A histidine sits at the end of a short helix on a bacterial phosphoglycerate mutase, offering a ring that can both nestle against hydrocarbon and form hydrogen bonds. That patch is the site for a 67-residue minibinder.

The target, possibly one domain of the full protein: MRPCLLFLVRHGRTAGNRAGFAAPMSGWTDTPLDAQGREEAEALGRRLAGGPAFDAVYASPLSRALETARIAAGAWGPVRTHEGLREICCGDVDGAPIEEVKARHAALWEANLRQDDDDFRWPGGESYRELRARCLAAIGAIAAAHPGQRVLVVTHAGVIGQVLGALHGVPAARWEPFRPGNGSLTSLSWQGERGVLLRFDDREHVSASTRRPGG

The starting binder: MKFRIEDNDDGKSLKELLERVMRRWAGGDKEKFDKYAKQLEKNVDEESKEAFRKIMKKIKKKIFGEE

Predicted complex (target, then binder):
Amino acid sequence: MRPCLLFLVRHGRTAGNRAGFAAPMSGWTDTPLDAQGREEAEALGRRLAGGPAFDAVYASPLSRALETARIAAGAWGPVRTHEGLREICCGDVDGAPIEEVKARHAALWEANLRQDDDDFRWPGGESYRELRARCLAAIGAIAAAHPGQRVLVVTHAGVIGQVLGALHGVPAARWEPFRPGNGSLTSLSWQGERGVLLRFDDREHVSASTRRPGG
Amino acid sequence: MKFRIEDNDDGKSLKELLERVMRRWAGGDKEKFDKYAKQLEKNVDEESKEAFRKIMKKIKKKIFGEE
């Protein structure tokens, strides 16, 4: 069976991705793209238009990913949603400001910082182990449906981080350094249950589009 | 699952990923770097282990300034 070329995109920036004390826990809370995030999606779209065609486009159903996909790749056909592409479910802390979570759940916050428990979860949420399992299932199913094809997949930092961590044998709790930037392109060659990293966290289109000439 | 390092890739994308990972995990601590590099090596296909060690040696020199 010929490998599938997967092009994983982390959605464009949202208000939830900005630095600061009020930044929310952006699991399943449906935060929309901000102006920069739309610019990132548009820049990605211009880059992709200059390259080989995609045979399919998938996105997480969360609006930030779906909107990124529609802006960047709507010309390649309908955007197909897949529930397994959602970001981690943060349960009871979903949407809450990070500083509030640190204060209210100090012990859990400290436990999570240790990155030593694949079964860590926020109350009501999913664990890192559960997230990894569904991410690999979703990516594997998409790849199996598209042998020898080029497929764009717009999703989230946690999803891409778990897939990359899994491909390199890293525990699910230690995923964080594998996460890519907003609007980034990470590509894999996927065959069976094995993936090979071809390109990591490529944001060349974003840097070019956000630069202001002459200041 | 064991991963391999492809000859034609020169390991450039993997090197960039591993450098980010090692900077986050080890920071400025050489002992942590060696520990985590050995842990990652266990996940490398036997045929790729020499290539992996070369990549990690380059990353270590870059992070700690030992040119």

The histidine is H168, and like every residue numbered above 67, it belongs to the target. The binder meets it and its surroundings with a short strand and two helices. Nothing here is measured: the structures are computed, and each effect on binding reflects how a structure prediction model judges the interface. Each mutant is built on the running best, initially the starting design, and compared with it.

## The strand and two arginines

What happens with K to P at position 2, R to K at 20 and R to S at 24? Predicted affinity falls sharply. The binder's salt bridges from position 20 to D201 and from 24 to E176 disappear, as does the hydrogen bond from position 2 to the R194 backbone. Proline has no backbone NH to donate and may suit this strand badly, though its effect is not isolated.

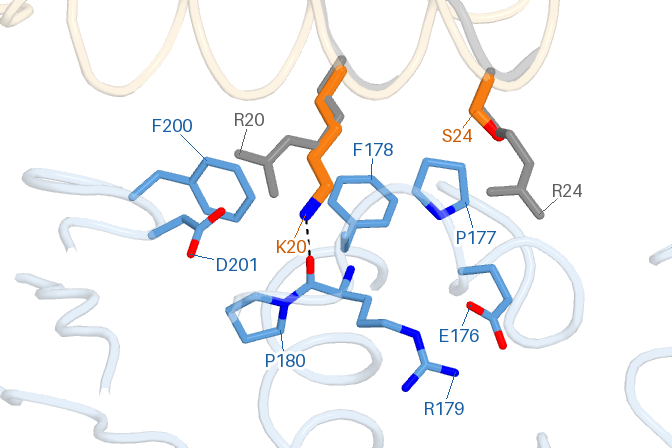
R to K at 20 and R to S at 24 near target E176 and D201, with old side chains gray, new ones orange and target residues blue. These views use one predicted model apiece and draw its polar contacts as dashes; a bond that most other predictions lack is treated as absent in the text.

## Tyrosine in the first helix

How does the binder take E to K at position 16 with L to Y at 17? It is a far poorer predicted binder, with no reliable placement on the target. E16 only grazes F200, but L17 rests among F178, L197 and F200, a greasy pocket that may not accommodate a larger, hydroxyl-tipped ring.

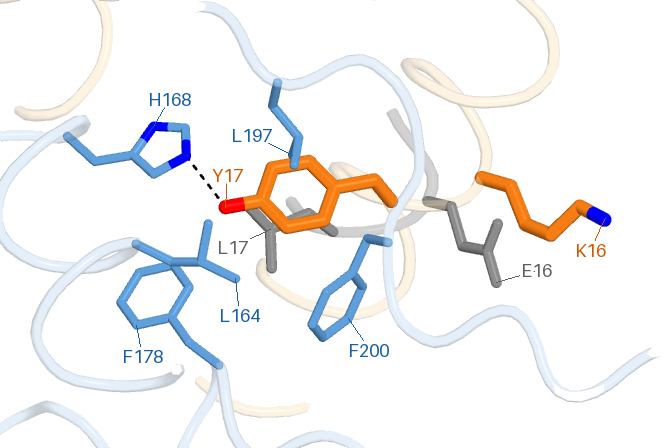
L to Y at 17 and E to K at 16, with target F178, L197 and F200.

## Around the histidine

What about F to K at position 3 and N to G at 43? The modelled interaction gets much weaker. F3 lies against H168, and N43 hydrogen bonds to the backbone of H168 and G169. Neither replacement keeps a stable contact, and the binder shifts, plausibly because it loses both holds on this helix end.

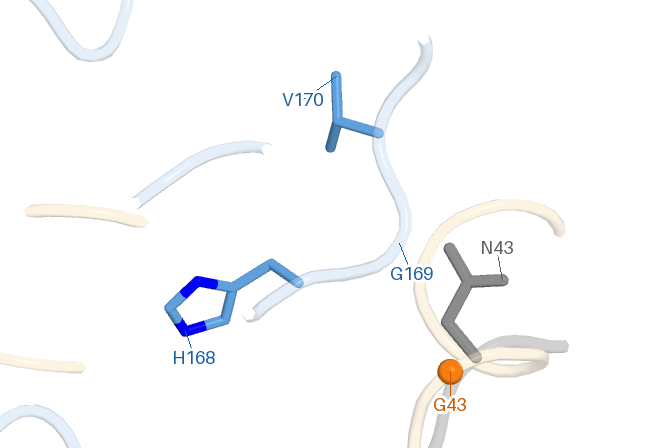
N to G at 43, with target H168, G169 and V170.

## Moving the rings

Do F to A at position 3, L to F at 17 and Y to F at 36 help? This mutant comes out far behind in the prediction. A3 hardly reaches the target, F17 adds contact with H168, and position 36 trades R174 for V170. The binder moves, losing the hydrogen bonds from its S13 and R20 and the R24 salt bridge, and new contacts apparently fail to compensate.

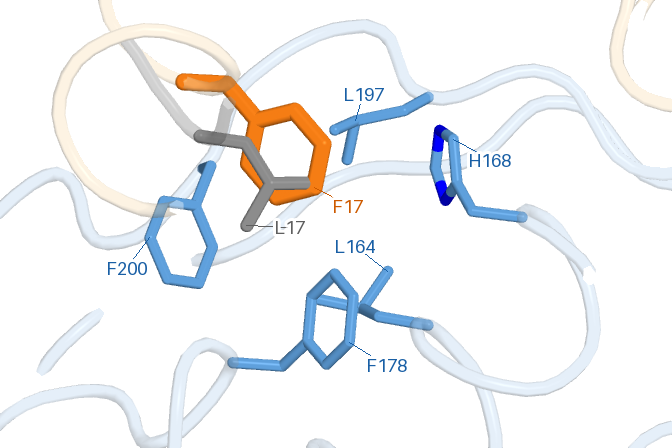
L to F at 17, with target H168, F178, L197 and F200.

## Along the helix face

What follows from L to I at position 17, R to D at 20 and W to I at 25? Together they are predicted to impair binding severely, and the docking becomes uncertain. Aspartate would put a negative charge near D201, while isoleucine is a small stand-in for W25, which spans V170, R174 and P177. Branching at 17 could contribute too.

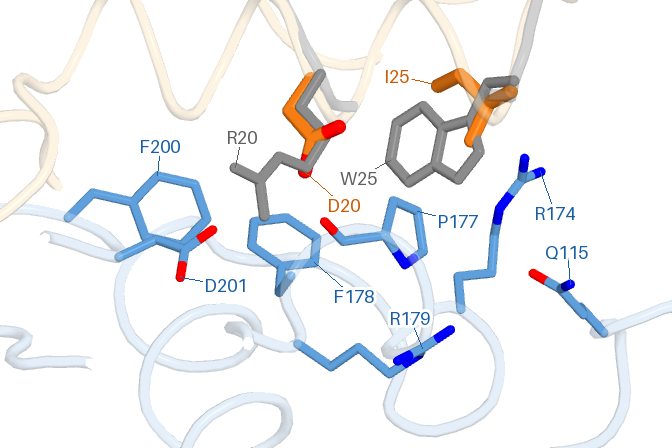
W to I at 25 and R to D at 20, overlaid on the earlier pose with target R174, P177 and D201.

## Three nonpolar side chains

How do F to L at position 3, S to V at 13 and R to F at 24 fare? Predicted affinity rises, and all three carry forward into the new running best. L3 moves from H168 to L167. V13 gives up serine's hydrogen bond to the L198 backbone but lies along L197 through F200. F24 exchanges the E176 salt bridge for contact with Q115, E176 and P177.

Elsewhere in the binder, M1 reaches L167 and W190, K2 pairs its backbone with E193, and N43 switches its hydrogen bonding to the L167 backbone. Better nonpolar coverage may explain the gain, but the credit is shared.

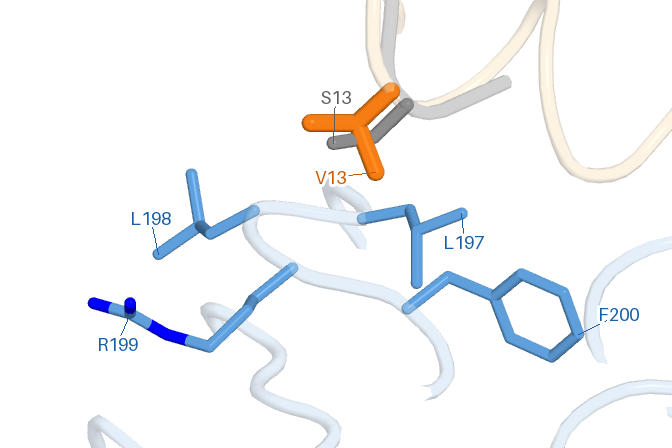
S to V at 13, with target L197, L198, R199 and F200.

## Both helices at once

Is there room for V to F at position 21, Y to T at 36 and N to Y at 43? The prediction puts this mutant far behind, without a dependable bound arrangement. V21 fits against P177 and F178, and N43 against the H168 helix end, so rings may crowd both. Threonine is probably too short to keep Y36's hydrogen bond to R174.

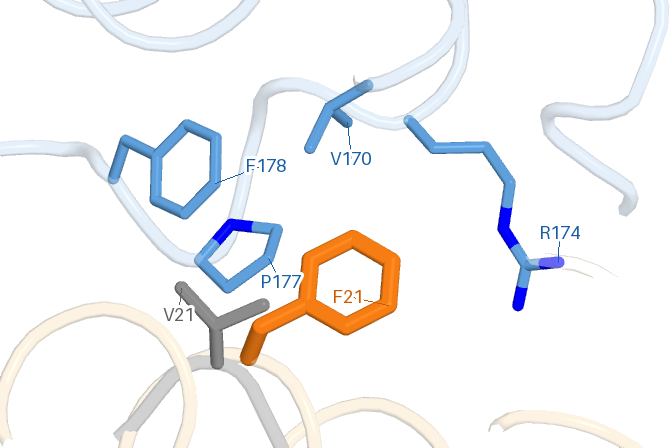
V to F at 21, with target P177 and F178.

## The N-terminal end

What comes of M to V at position 1 and E to Y at 6? The modelled interaction gets weaker. V1 keeps L167 and W190 but loses E193 and R194, while Y6 touches V196 just as glutamate does. Methionine's flexible reach may be what is missing.

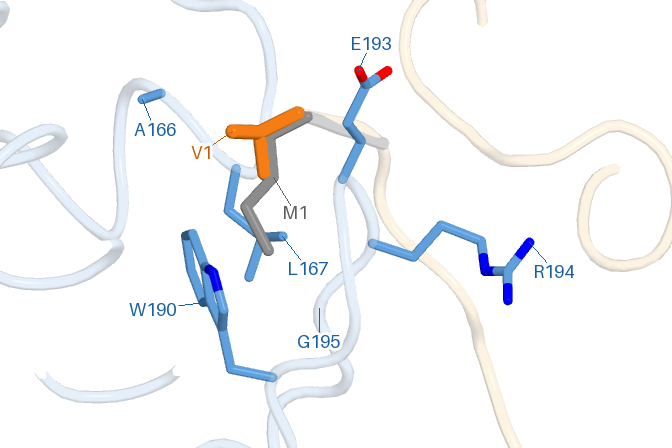
M to V at 1, with target L167, W190, E193 and R194.

## A charge at position 17

Can the interface absorb E to N at position 6, L to I at 14 and L to E at 17? Predicted affinity drops steeply, and no convincing complex forms. E6 borders V196 and L14 borders H168, but position 17 is the likeliest culprit, since burying a carboxylate among F178, L197 and F200 would be costly.

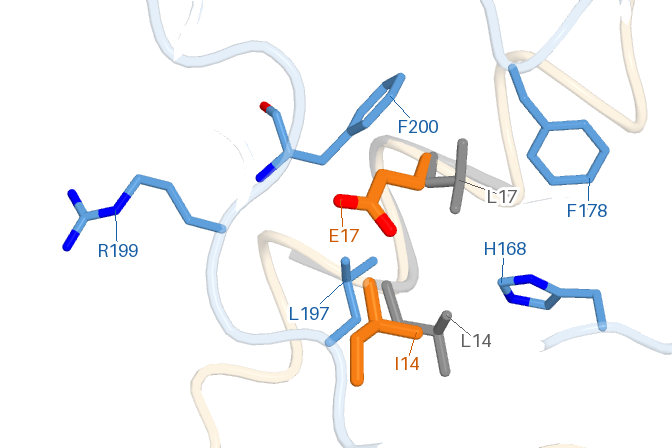
L to E at 17 and L to I at 14, overlaid on the earlier pose with target H168, F178, L197 and F200.

## Like for like

What do R to K at position 4, V to I at 21 and W to Y at 25 achieve? They make a poorer predicted binder. K4 keeps its backbone bond to G195 and eases a close approach of like charges at R194. Y25 gains a hydrogen bond to the R174 backbone, but I21 trades P177 for H168 and the binder's Y36 loses its packing against R174. Fit around R174 and P177 may outweigh the polar gains.

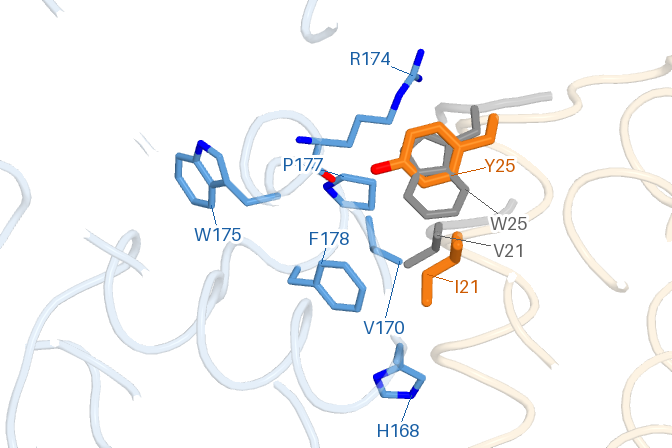
W to Y at 25 and V to I at 21, with target H168, R174, P177 and F178.

## Neighbouring leucines

How about L to F at position 17 with L to Q at 18? The modelled interaction weakens greatly. F17 additionally reaches L164 and H168, and Q18 hydrogen bonds to H168, which leucine only brushes. Yet the binder's V13, V21 and Y36 lose packing against F200, P177 and R174, respectively. The bigger ring may prop the binder away from the surface.

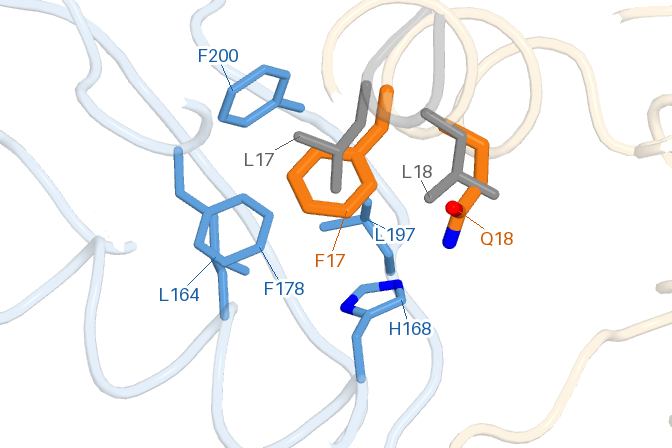
L to F at 17 and L to Q at 18, with target L164, H168, F178 and F200.

## The second helix

What is the effect of Y to N at position 36 and N to P at 43? The pair is predicted to impair binding badly. N36 still hydrogen bonds to R174 but has no ring to lay against it. P43 touches H168 but loses G169 and the bond to the L167 backbone, and proline may also distort the binder's helix.

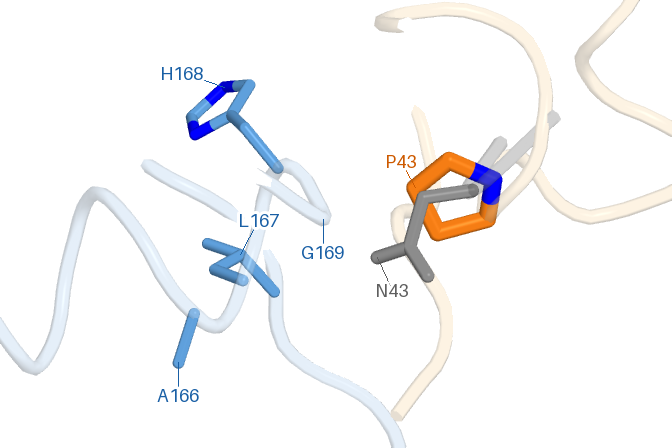
N to P at 43, with target L167, H168 and G169.

## A little more bulk

Does M to F at position 1 with V to I at 13 pay off? This mutant comes out behind in the prediction. F1 keeps methionine's partners and adds A166 and G195, while I13 loses F200. The contacts do not clearly explain the result.

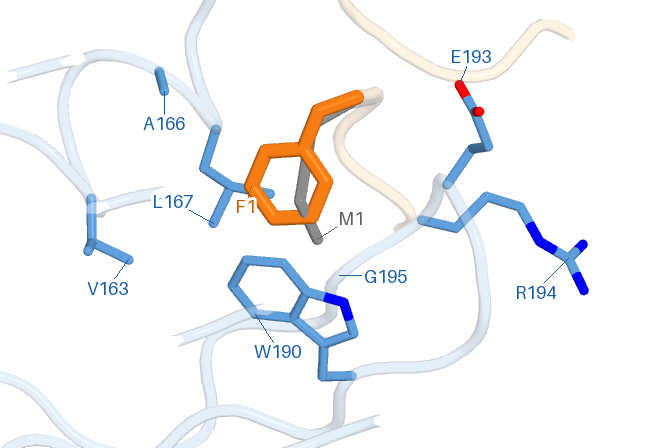
M to F at 1, with target A166, L167, W190 and G195.

## A ring and two branches

What if M to F at position 1 comes with R to V at 20 and V to I at 21? Predicted affinity falls a long way, and the binder's position is unresolved. Valine cannot reproduce R20's bonds to D201 and the R179 backbone. Adjacent beta-branched residues may also strain the helix facing P177 and F178, so lost bonds need not be the cause.

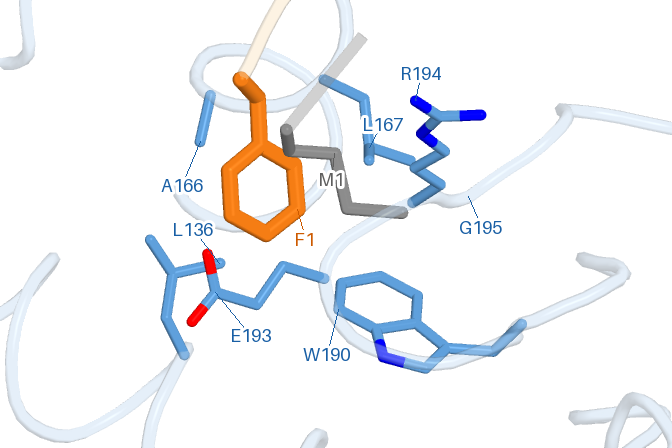
M to F at 1, with target L167, W190 and R194.

## Shifting an acid

What results from D to T at position 10 and L to E at 14? The mutant is a better predicted binder and becomes the running best, keeping both replacements. T10 settles against V196, where aspartate has no lasting contact. E14 keeps leucine's contact with H168, adds a hydrogen bond to it and reaches L197. The binder's L3 also picks up H168, although V13 loses F200. Glutamate seems to suit the histidine's dual character, but either replacement could drive the gain.

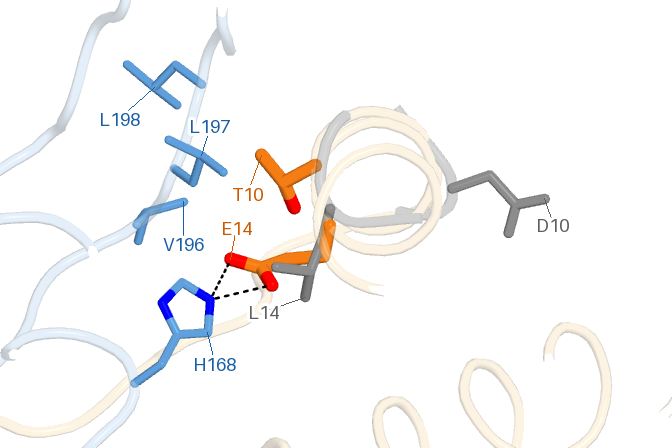
L to E at 14 and D to T at 10, with target H168, V196 and L197.

## Two charged positions

What changes with E to M at position 6 and R to I at 20? Predicted affinity stays about level, and the running best stands. M6 still meets V196, while I20 merely skims P177 and F200, giving up the bonds to D201 and R179. Those bonds look dispensable here, unless M6 or the eased repulsion between binder R4 and target R194 offsets their loss.

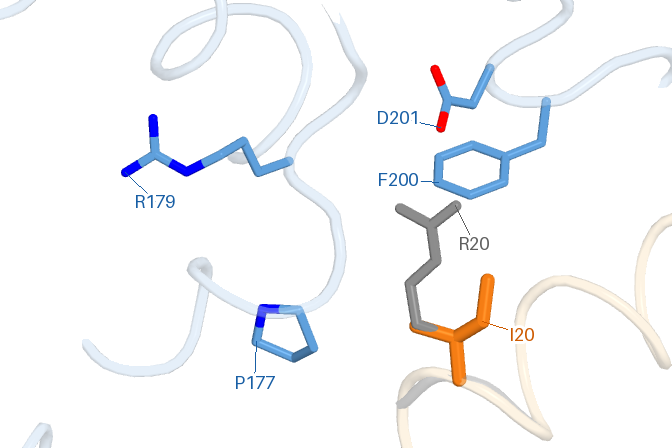
R to I at 20, with target P177, R179, F200 and D201.

## Swapping polarity

Where do W to E at position 25, N to L at 43 and D to Y at 45 lead? The modelled interaction gets far weaker, with no trustworthy docking. Glutamate lacks tryptophan's broad face for V170, R174, P177 and F178. Leucine's side chain cannot hydrogen bond to the L167 backbone, and tyrosine cannot replace D45's salt bridge to R194. Any of these could matter.

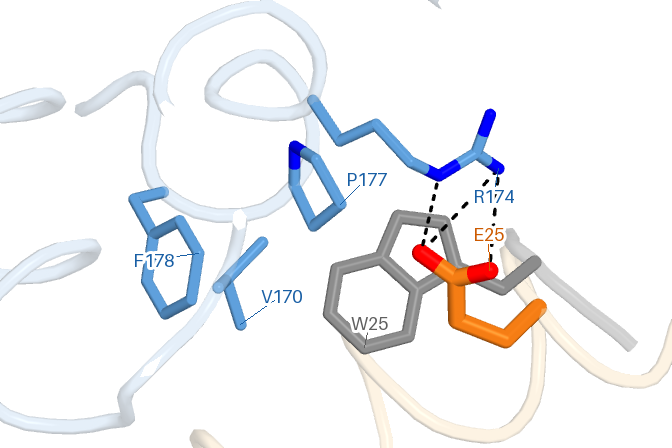
W to E at 25, with target V170, R174, P177 and F178.

## Aromatics in the first helix

How do K to E at position 12, L to F at 18 and W to Y at 25 compare? They come out behind in the prediction. Position 12 stays out of regular contact, and F18 leans on H168. Y25 again bonds to the R174 backbone but loses V170 and F178, while the binder's L17 slips off L197. A smaller ring at 25 may seat the helix less well.

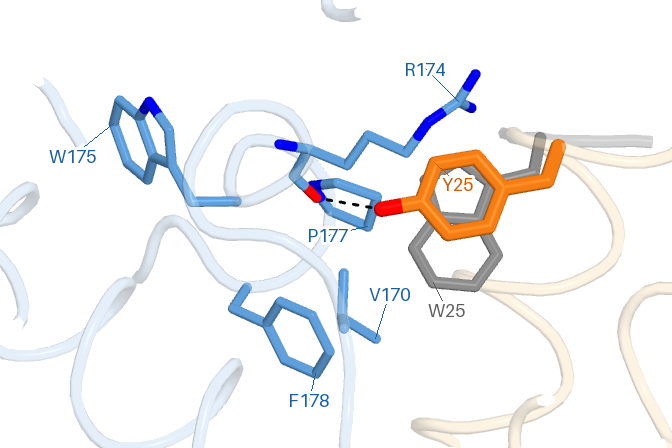
W to Y at 25, with target V170, R174, P177 and F178.

## What the target wants

The best design overall carries F to L at position 3, D to T at 10, S to V at 13, L to E at 14 and R to F at 24. It comes out ahead of the start in the prediction, with a confidently modelled interface.

Its sequence: MKLRIEDNDTGKVEKELLERVMRFWAGGDKEKFDKYAKQLEKNVDEESKEAFRKIMKKIKKKIFGEE

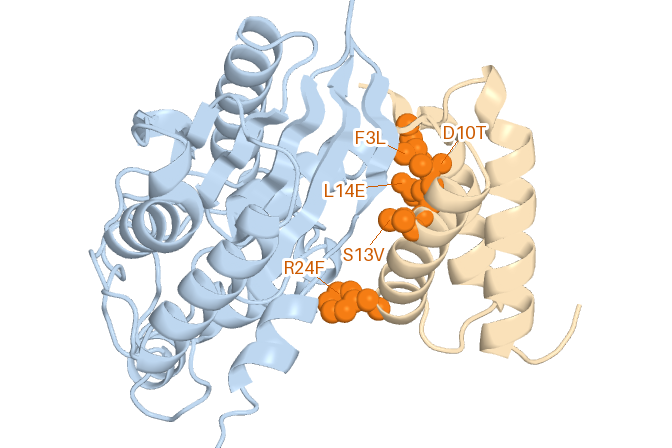
The final complex, with the target pale blue, the binder pale orange and side chains that differ from the start as orange spheres.

Every mutant combines replacements, so the preferences at single positions are inferences. The predictions favor a closely fitted nonpolar face on the binder's first helix: leucine at 17 among F178, L197 and F200, a small valine at 21, and tryptophan's broad ring at 25. Valine at 13, threonine at 10 and phenylalanine at 24 extend that face.

Around H168, they favor leucine at 3, glutamate at 14 and asparagine at 43 for bonding to the target's backbone. Tyrosine at 36 meets R174, flexible methionine at 1 meets L167 and W190, and positions 2 and 4 pair their backbones with the target around G195. The salt bridges from positions 20 and 24 appear negotiable.

The modelled results argue against proline at 2 or 43, rings or charge at 17, extra bulk at 21, and anything smaller than tryptophan at 25.